Student: Which surface of the target, a bacterial toxin PIN domain, does this antibody Fv cover?

Tutor: A mostly helical patch formed by two stretches of the chain, with hydrophobic side chains bordered by polar and charged ones. The structures are computed, as is every effect on binding, and nothing here is measured.

Student: The target sequence is: MKYLLDTNICIYFLNQNEKIVNKINKTSAADLAVSIISLAELQFGAFNSQKIKNNSKKITAFQEALEIITLTPAITEKYASIKAELHKTGQPVDDFDLLIGATAIVYDLILVTNNQQHFARMKEVQLENWLE

The starting heavy and light chains are: VH: DVQLQESGPSLVKPSQTLSLTCSVTGDSISRGEWSWIRKFPGNRLEYMGFVDDSGSTFYNPSLKSRISITRDTSKNQYYLDLNSVTTEDTATYYCANLKKAYWGQGTLVTVSA VL: DIVLTQSPATLSVTPGNSVSLSCRASQSIEIFFHWYQQKSHESPRLLIKYVMKPMSGIPSRFSGSGSGTDFTLSINSVETEDFGMYFCQQDKTDNVTFGGGTKLEIK

Here is the predicted structure of the unmutated complex.
């Protein structure tokens, strides 16, 4: 595994954005992963939509197509350490972004995102933007 | 281990009904979609239809007037009936669960006078 | 019905060379697309589900790509055990369809 796709990149793939599809096609499937936190966000989007059945079928197919990384004690410890550090400096970050970033750090993955500002406060995270 | 096994006649005369049984071991047919697929001479695959966990069916429109797929969950078996066969129905018939990637070994059924 | 068109119908290859098999859908099937292998006297074997996810035990020389209407199975450095029939399959709708197949044979 080399890349962790953030939730927004997953949405671009599900909507068949040409740039994201092309980049994924040039990448080995063994190198792609998604956090279970991003899966939870995608599932919420499906249940909160006007086409629950159709969107849930799409999310299930997506879940089957990619490696899903679950939370581990190592990830929760990294998340808590970074959150405490940011709390002490008055720079809070959304918990889901912290967990996604912690997953990337623990697995030594490059986090693929078009919202680098969401992860900028997480110094250890390596970032790429596949929509550039 | 999950096994799907087709059984039934290997020879059927034109205009008769082709009847096959799929016996499933290692998993329950009460959940999921359980399908029939056939392979013609020349290696063309045709999806025939399924029966699902509610007993609802889907049939390939090209077969809809002739096909029936049923199940007996107490025996863990599901069935294919194909009416009014012709020599063009000669094929290897497979039972399968496509979502779980289960396939039977297939059974050749020849339709000949 | 969603028609899957495979090309080429037959592909002759010397072991050790790489090949690509094409499958095109008559309308977008998004990622509801799968590749099967069938060797002589065997049942179809699911190789790759949802475009690119190899099934357990599938050699790493097999890879899938594409989306929407155009899909490719790549086999890097073909081995003698790889000869046989390859089918694409879609399940975007309940009316599952298969492609016409590509026969991979020794040159």
């Amino acid at each position: 595994m080399k890349y962790l796709l953030d939730t927004n990149i997953c949405i671009y793939f599900l909507n068949q954005n040409e740039k994201i599809v092309n980049k994924i096609n040039k990448t080995s499937a063994a190198d792609l992963a998604v956090s279970i936190i991003s899966l939870a966000e995608l599932q919420f989007g499906a249940f909160n939509s006007q086409k629950i059945k159709n969107n849930s079928k799409k999310i299930t197919a997506f879940q089957e197509a990619l490696e899903i990384i679950t939370l581990t004690p190592a990830i929760t410890e990294k998340y808590a350490s970074i959150k405490a550090e940011l709390h002490k400096t008055g720079q809070p970050v959304d918990d889901f972004d912290l967990l996604i970033g912690a997953t990337a750090i623990v697995y030594d993955l490059i986090l693929v995102t078009n919202n680098q500002q969401h992860f900028a406060r997480m110094k250890e995270v390596q970032l790429e933007n596949w929509l550039e | 281990d999950v096994q799907l096994q087709e059984s039934g006649p290997s020879l059927v005369k034109p205009s008769q009904t082709l009847s096959l049984t799929c016996s499933v071991t290692g998993d329950s047919i009460s959940r999921g979609e359980w399908s029939w697929i056939r392979k013609f001479p020349g290696n063309r695959l045709e999806y025939m239809g399924f029966v699902d966990d509610s007993g609802s069916t889907f049939y390939n429109p090209s077969l809809k007037s002739r096909i029936s797929i049923t199940r007996d969950t107490s025996k863990n078996q599901y069935y294919l009936d194909l009416n009014s066969v012709t020599t063009e129905d000669t094929a290897t018939y497979y039972c399968a669960n496509l979502k779980k990637a289960y396939w039977g070994q297939g059974t050749l059924v020849t339709v000949s006078a | 019905d969603i028609v899957l068109t495979q090309s080429p119908a037959t592909l002759s290859v010397t072991p050790g060379n790489s090949v690509s098999l094409s499958c095109r859908a008559s309308q977008s099937i998004e990622i509801f697309f799968h590749w099967y292998q069938q060797k002589s006297h065997e049942s179809p074997r699911l190789l790759i589900k949802y475009v690119m996810k190899p099934m357990s035990g599938i050699p790493s020389r097999f890879s899938g790509s594409g989306s929407g209407t155009d899909f490719t199975l790549s086999i890097n450095s073909v081995e003698t055990e790889d000869f046989g029939m390859y089918f694409c399959q879609q399940d975007k709708t309940d009316n599952v369809t298969f492609g016409g197949g590509t026969k991979l044979e020794i040159k």

How do they meet the target?

Tutor: The modelled contacts come from the light chain's three CDRs and nearby framework. They reach target Phe13, Gln16, Ile24, Asn25 and the stretch from Lys57 to Leu66. Numbering is sequential along each chain, not a standard antibody scheme.

Student: What happens with light Ile31Leu + Lys53Arg?

Tutor: Ile31 in CDR-L1 rests against target Phe13 and Ala61, and Lys53 in CDR-L2 against target Ala65. The calculation favors this variant, which becomes the incumbent. Leu31 also reaches target Phe62. Arg53 keeps Ala65, hydrogen-bonds to the target's Leu66 backbone and forms a salt bridge with its Glu67. Light Glu30's salt bridge and backbone hydrogen bonds from light Gly68 and Asp91 drop out. The new contacts plausibly outweigh those losses, though this variant cannot divide the credit.

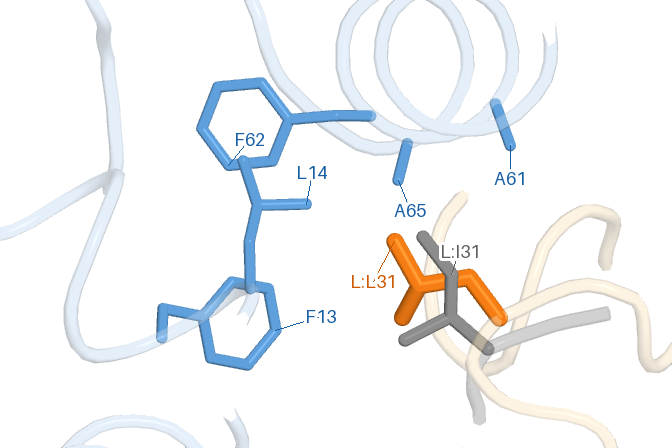
Light Ile31Leu near target Phe13, Ala61 and Phe62, with the old side chain gray, the new one orange and target residues blue. In every panel, a dashed line is a polar contact in that particular model; only those that persist from model to model count as bonds in the text.

Student: And light Met52Leu?

Tutor: In the incumbent, this CDR-L2 methionine lies against target Phe13, Ala29 and Leu66. The replacement is expected to enhance affinity and is carried forward. Leu52 only grazes those residues, along with target Ile24 and Ala65, so contacts don't explain the gain. Perhaps a less flexible hydrophobic side chain costs less to hold in place.

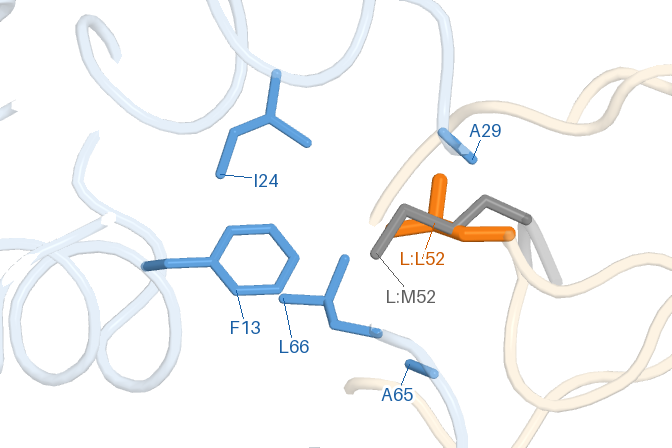
Light Met52Leu beside target Phe13, Ile24, Ala29, Ala65 and Leu66.

Student: What about light Lys49His + Asp91Glu?

Tutor: Framework Lys49 makes a salt bridge with target Glu64, while Asp91 in CDR-L3 just brushes target Lys57. The pair is predicted to be highly damaging, so the incumbent stays. Neither new residue keeps a steady hold on the target. Histidine is shorter than lysine and mostly neutral, making the lost bridge a likely cause, although Glu91 may contribute.

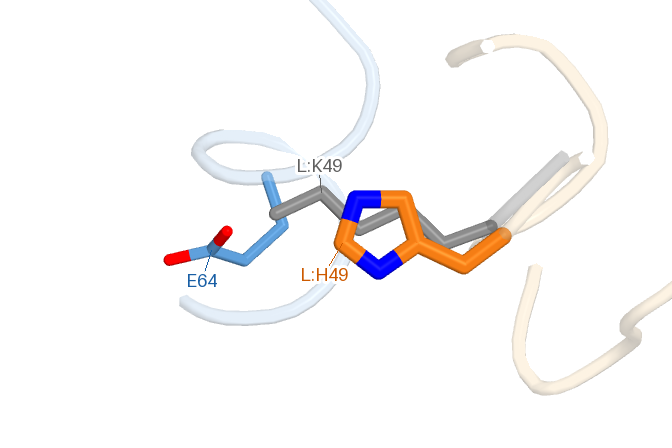
Light Lys49His and target Glu64.

Student: How does light Lys49Leu + Arg53Leu fare?

Tutor: These residues pair with target Glu64 and Glu67 respectively, and Arg53 also contacts Ala65 and the Leu66 backbone. The variant is strongly disfavored by the calculation and is dropped. It cannot be placed reliably on the target, so there are no new contacts to interpret. Leucine supplies neither charge nor side-chain hydrogen bonds, presumably leaving both glutamates without partners.

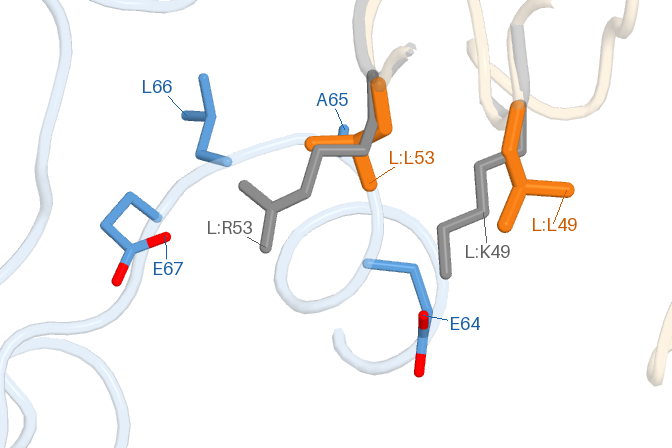
Light Arg53Leu + Lys49Leu, laid onto the incumbent's pose, near target Glu64, Ala65, Leu66 and Glu67.

Student: What does light Glu30Trp do?

Tutor: Glu30 in CDR-L1 has only glancing contact with target Gln16 and Lys58 at this stage. Tryptophan is expected to reduce affinity, and Glu30 is retained. The ring settles against target Leu14, Gln16 and Lys58, but light Ser28 loses its hydrogen bond to Gln16, light Leu31 loses Phe62 and light Ser67 loses Val21. The bulk seems to gain contacts at its neighbors' expense, and it removes a negative charge near Lys58.

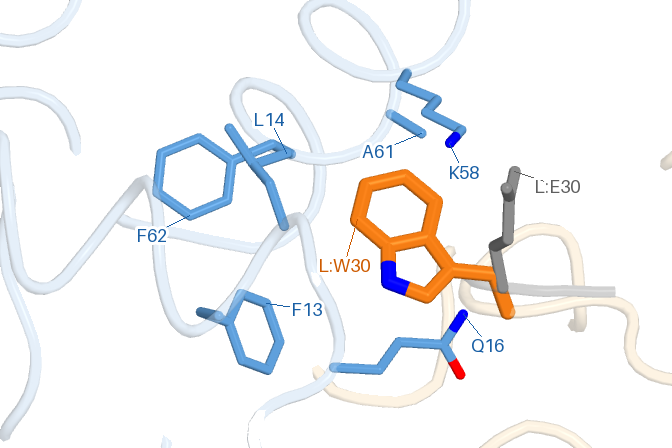
Light Glu30Trp beside target Leu14, Gln16 and Lys58.

Student: And light Ser28Asn + Lys49Arg + Lys92Pro?

Tutor: Ser28 in CDR-L1 hydrogen-bonds to target Gln16, Lys49 pairs with target Glu64, and the backbone of Lys92 in CDR-L3 hydrogen-bonds to target Lys57. The combination is predicted to be advantageous and becomes the incumbent. All three interactions persist, so the contacts reveal no clear cause. Arginine may grip the carboxylate better, and proline may stiffen the loop while removing a positive charge near Lys57, but no replacement can be credited individually.

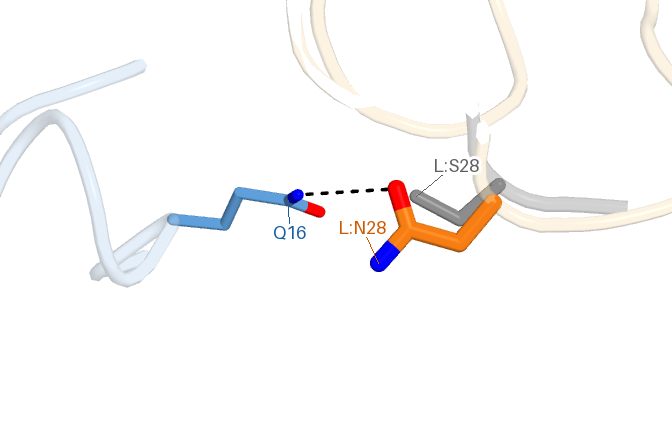
Light Ser28Asn and target Gln16.

Student: What of light Leu31Ala + Arg49Lys + Arg53Ser?

Tutor: Leu31 sits against target Phe13, Ala61 and Phe62, while the arginines engage the target's Glu64 to Glu67 stretch. Affinity is expected to fall sharply, and the incumbent stands. No dependable binding arrangement emerges. Lysine at 49 served in earlier incumbents, so suspicion falls mainly on the shortened side chains at 31 and 53, which would give up hydrophobic packing and a salt bridge.

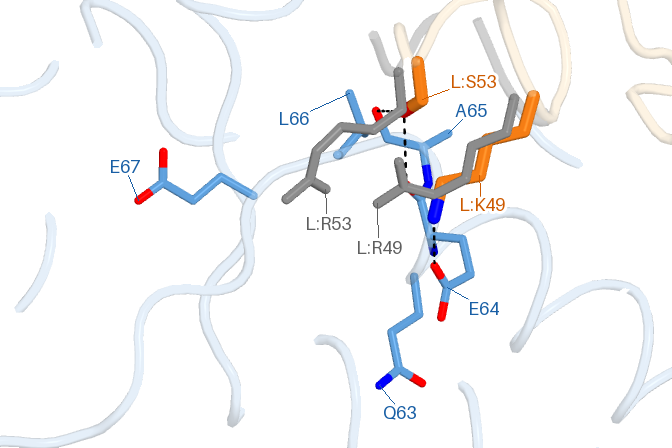
Light Arg53Ser + Arg49Lys near target Glu64, Ala65, Leu66 and Glu67.

Student: What about light Leu31Ile alone?

Tutor: That restores the starting residue where leucine meets target Phe13, Ala61 and Phe62. The calculation disfavors it, so leucine stays. Isoleucine touches the same residues, which suggests a subtler difference in shape: it branches closer to the backbone and may fit less comfortably. This isolates a predicted preference for leucine in the present background.

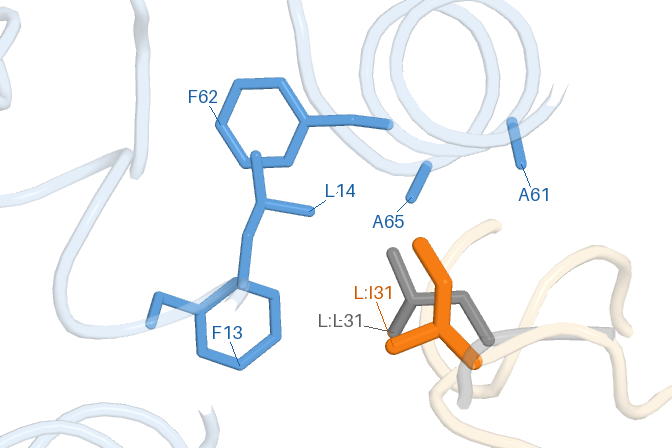
Light Leu31Ile beside target Phe13, Ala61 and Phe62.

Student: And light Thr93Val?

Tutor: Thr93 in CDR-L3 skims target Lys57. The replacement is predicted to be tolerated, with essentially no change, and the incumbent keeps threonine. Val93 has no lasting target contact. The two side chains are similar in shape, and the hydroxyl apparently contributes little at this edge.

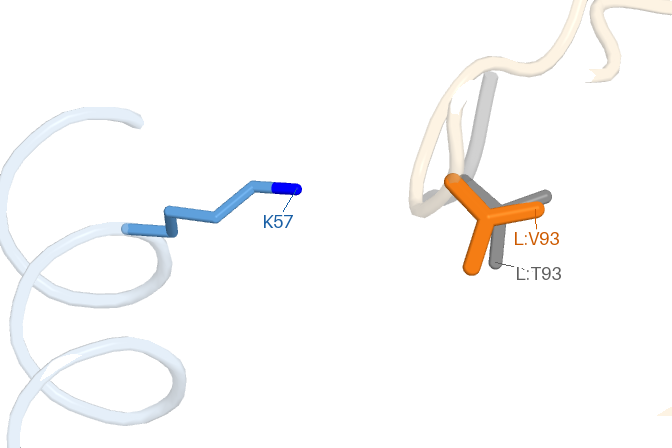
Light Thr93Val and target Lys57.

Student: How about light Phe32Gly + Tyr50His + Leu52Phe?

Tutor: Phe32 in CDR-L1 leans on target Lys57 and Ala61, and Tyr50 in CDR-L2 covers target Ala61, Glu64 and Ala65. Leu52 makes its light contacts around target Phe13 and Leu66. This variant is heavily disfavored by the calculation and is discarded. Its position on the target is uncertain. Removing one ring and shrinking another could uncover the helix, and Phe52 might crowd its neighbors, but these effects cannot be separated.

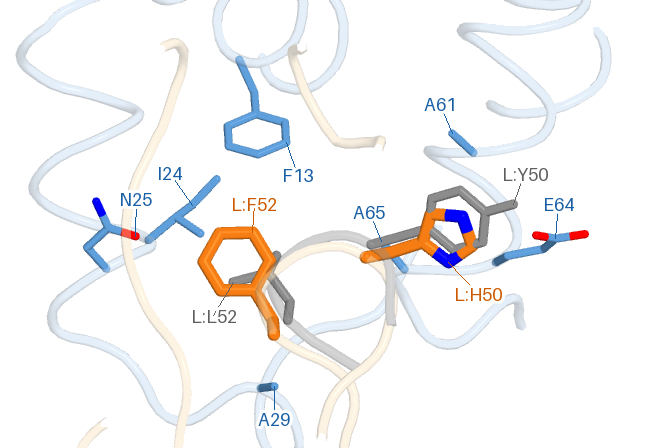
Light Tyr50His + Leu52Phe near target Phe13, Ile24, Ala61, Glu64 and Ala65.

Student: What happens with light Asn28Gln + Tyr50Leu + Arg53Leu?

Tutor: Asn28 hydrogen-bonds to target Gln16, Tyr50 lies across target Ala61, Glu64 and Ala65, and Arg53 holds the target's Ala65, Leu66 and Glu67. The prediction is for severe damage, leaving the incumbent in place. Again, no trustworthy complex results. Losing both the flat ring and arginine's polar bonds is a plausible cause, while Gln28's effect remains unknown.

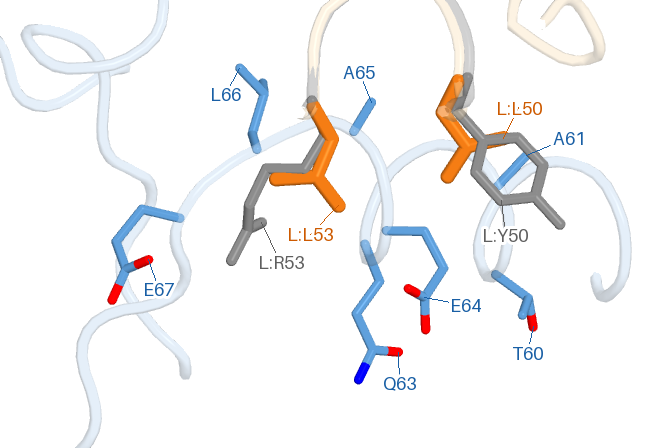
Light Arg53Leu + Tyr50Leu, laid onto the incumbent's pose, near target Ala61, Glu64, Ala65, Leu66 and Glu67.

Student: And light Phe32Ala by itself?

Tutor: The ring lies against target Lys57 and Ala61. Replacing it is expected to reduce affinity greatly, so Phe32 remains. Ala32 makes no consistent contact with the target. A methyl group probably cannot span the gap to the small Ala61 and lysine's hydrocarbon stem. Here the loss can be assigned to one position.

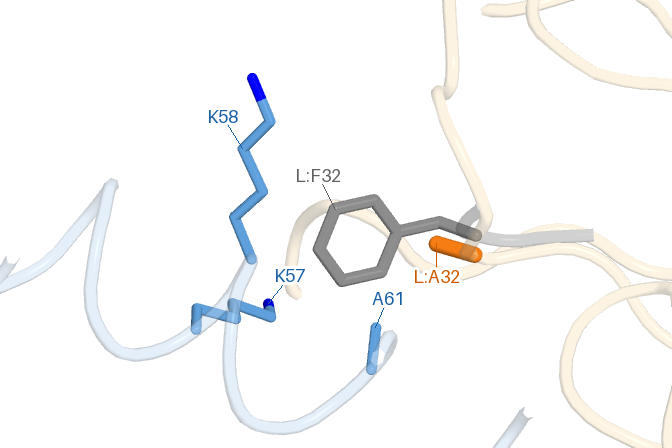
Light Phe32Ala beside target Lys57, Lys58 and Ala61.

Student: What about light Asn28Ser + Arg49Lys + Pro92Phe?

Tutor: The existing residues bond to target Gln16, Glu64 and Lys57 respectively, with proline using its backbone. The calculation disfavors the variant, and it is not kept. Lys49 preserves the bridge, but Ser28 loses steady contact and Phe92 only brushes Lys57. Light Glu30 also loses the salt bridge it makes with target Lys58 in the incumbent. Serine at 28 reached Gln16 in an earlier design, so a shift in the loops may matter more than serine itself.

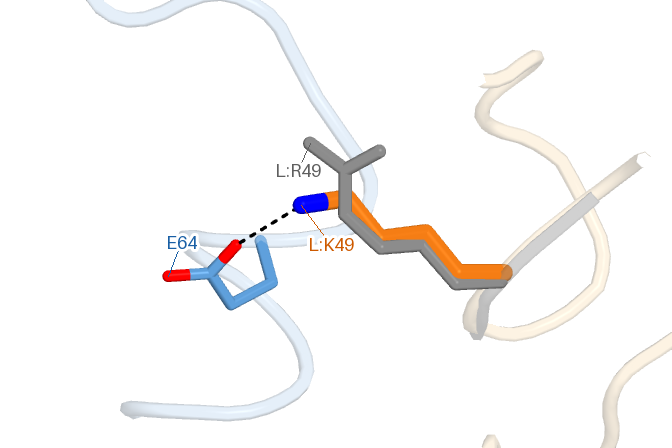
Light Arg49Lys and target Glu64.

Student: And light Arg49His + Tyr50Ser?

Tutor: Arg49 pairs with target Glu64, and Tyr50 covers target Ala61, Glu64 and Ala65. Together the replacements are predicted to be very damaging, and neither is adopted. His49 touches Glu64 without a salt bridge, while Ser50 retains Glu64 and Ala65 but loses Ala61. Proximity seems a poor substitute for charge pairing and broad packing, though either loss could dominate.

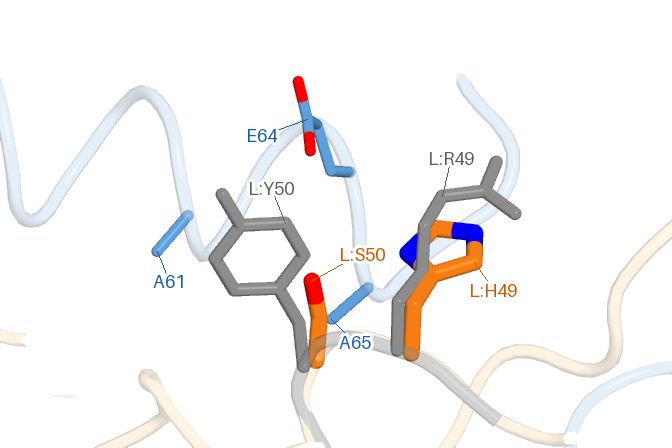
Light Tyr50Ser + Arg49His beside target Ala61, Glu64 and Ala65.

Student: What does light Leu31Trp do?

Tutor: Leucine nestles against target Phe13, Ala61 and Phe62. Tryptophan is strongly disfavored by the calculation, so Leu31 stays. The ring keeps Phe13 and Ala61 and adds target Leu14 and Lys58, but misses Phe62. Light Asn28 loses its bond to Gln16, light Glu30 its packing against Lys58, and light Ser65 its contact with Asn25. The ring is probably too large, displacing the surrounding interface.

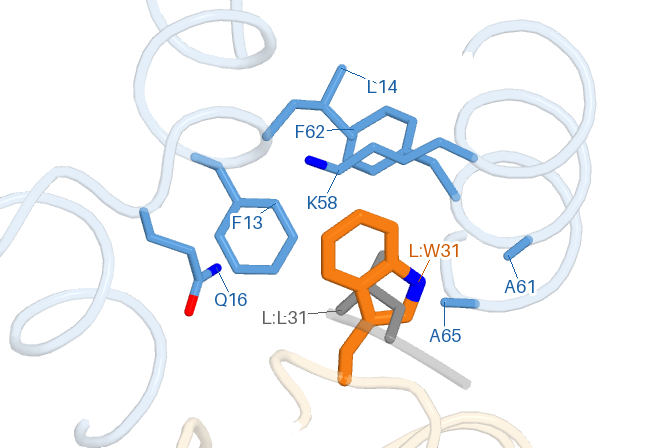
Light Leu31Trp among target Phe13, Leu14, Lys58, Ala61 and Phe62.

Student: Which design comes out best overall?

Tutor: The one with light Ser28Asn + Ile31Leu + Lys49Arg + Met52Leu + Lys53Arg + Lys92Pro and an unchanged heavy chain. It is predicted to bind far better than the start, with a confidently modelled interface. Its sequences are: VH: DVQLQESGPSLVKPSQTLSLTCSVTGDSISRGEWSWIRKFPGNRLEYMGFVDDSGSTFYNPSLKSRISITRDTSKNQYYLDLNSVTTEDTATYYCANLKKAYWGQGTLVTVSA VL: DIVLTQSPATLSVTPGNSVSLSCRASQNIELFFHWYQQKSHESPRLLIRYVLRPMSGIPSRFSGSGSGTDFTLSINSVETEDFGMYFCQQDPTDNVTFGGGTKLEIK

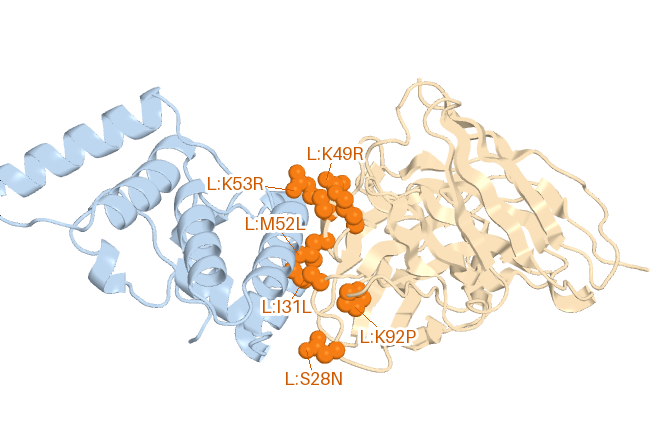
The final complex, with the target pale blue, the binder pale orange and side chains that differ from the start as orange spheres.

Student: So what does this target want from a binder?

Tutor: The predictions favor a fitted hydrophobic center with polar partners around it. The clearest evidence is for leucine at light 31 against target Phe13, Ala61 and Phe62, phenylalanine at light 32 against target Lys57 and Ala61, and leucine over methionine at light 52. Combined replacements also support tyrosine at light 50 and long, positive side chains at light 49 and 53, facing target Glu64 and Glu67.

At the rim, the favored design pairs light Asn28 with target Gln16, light Glu30 with target Lys58, and the light Pro92 backbone with target Lys57. Light 93 appears indifferent between threonine and valine. The predictions argue against tryptophan at light 30 or 31, against shrinking the rings at 32 or 50, and against giving up the positive charges at 49 and 53.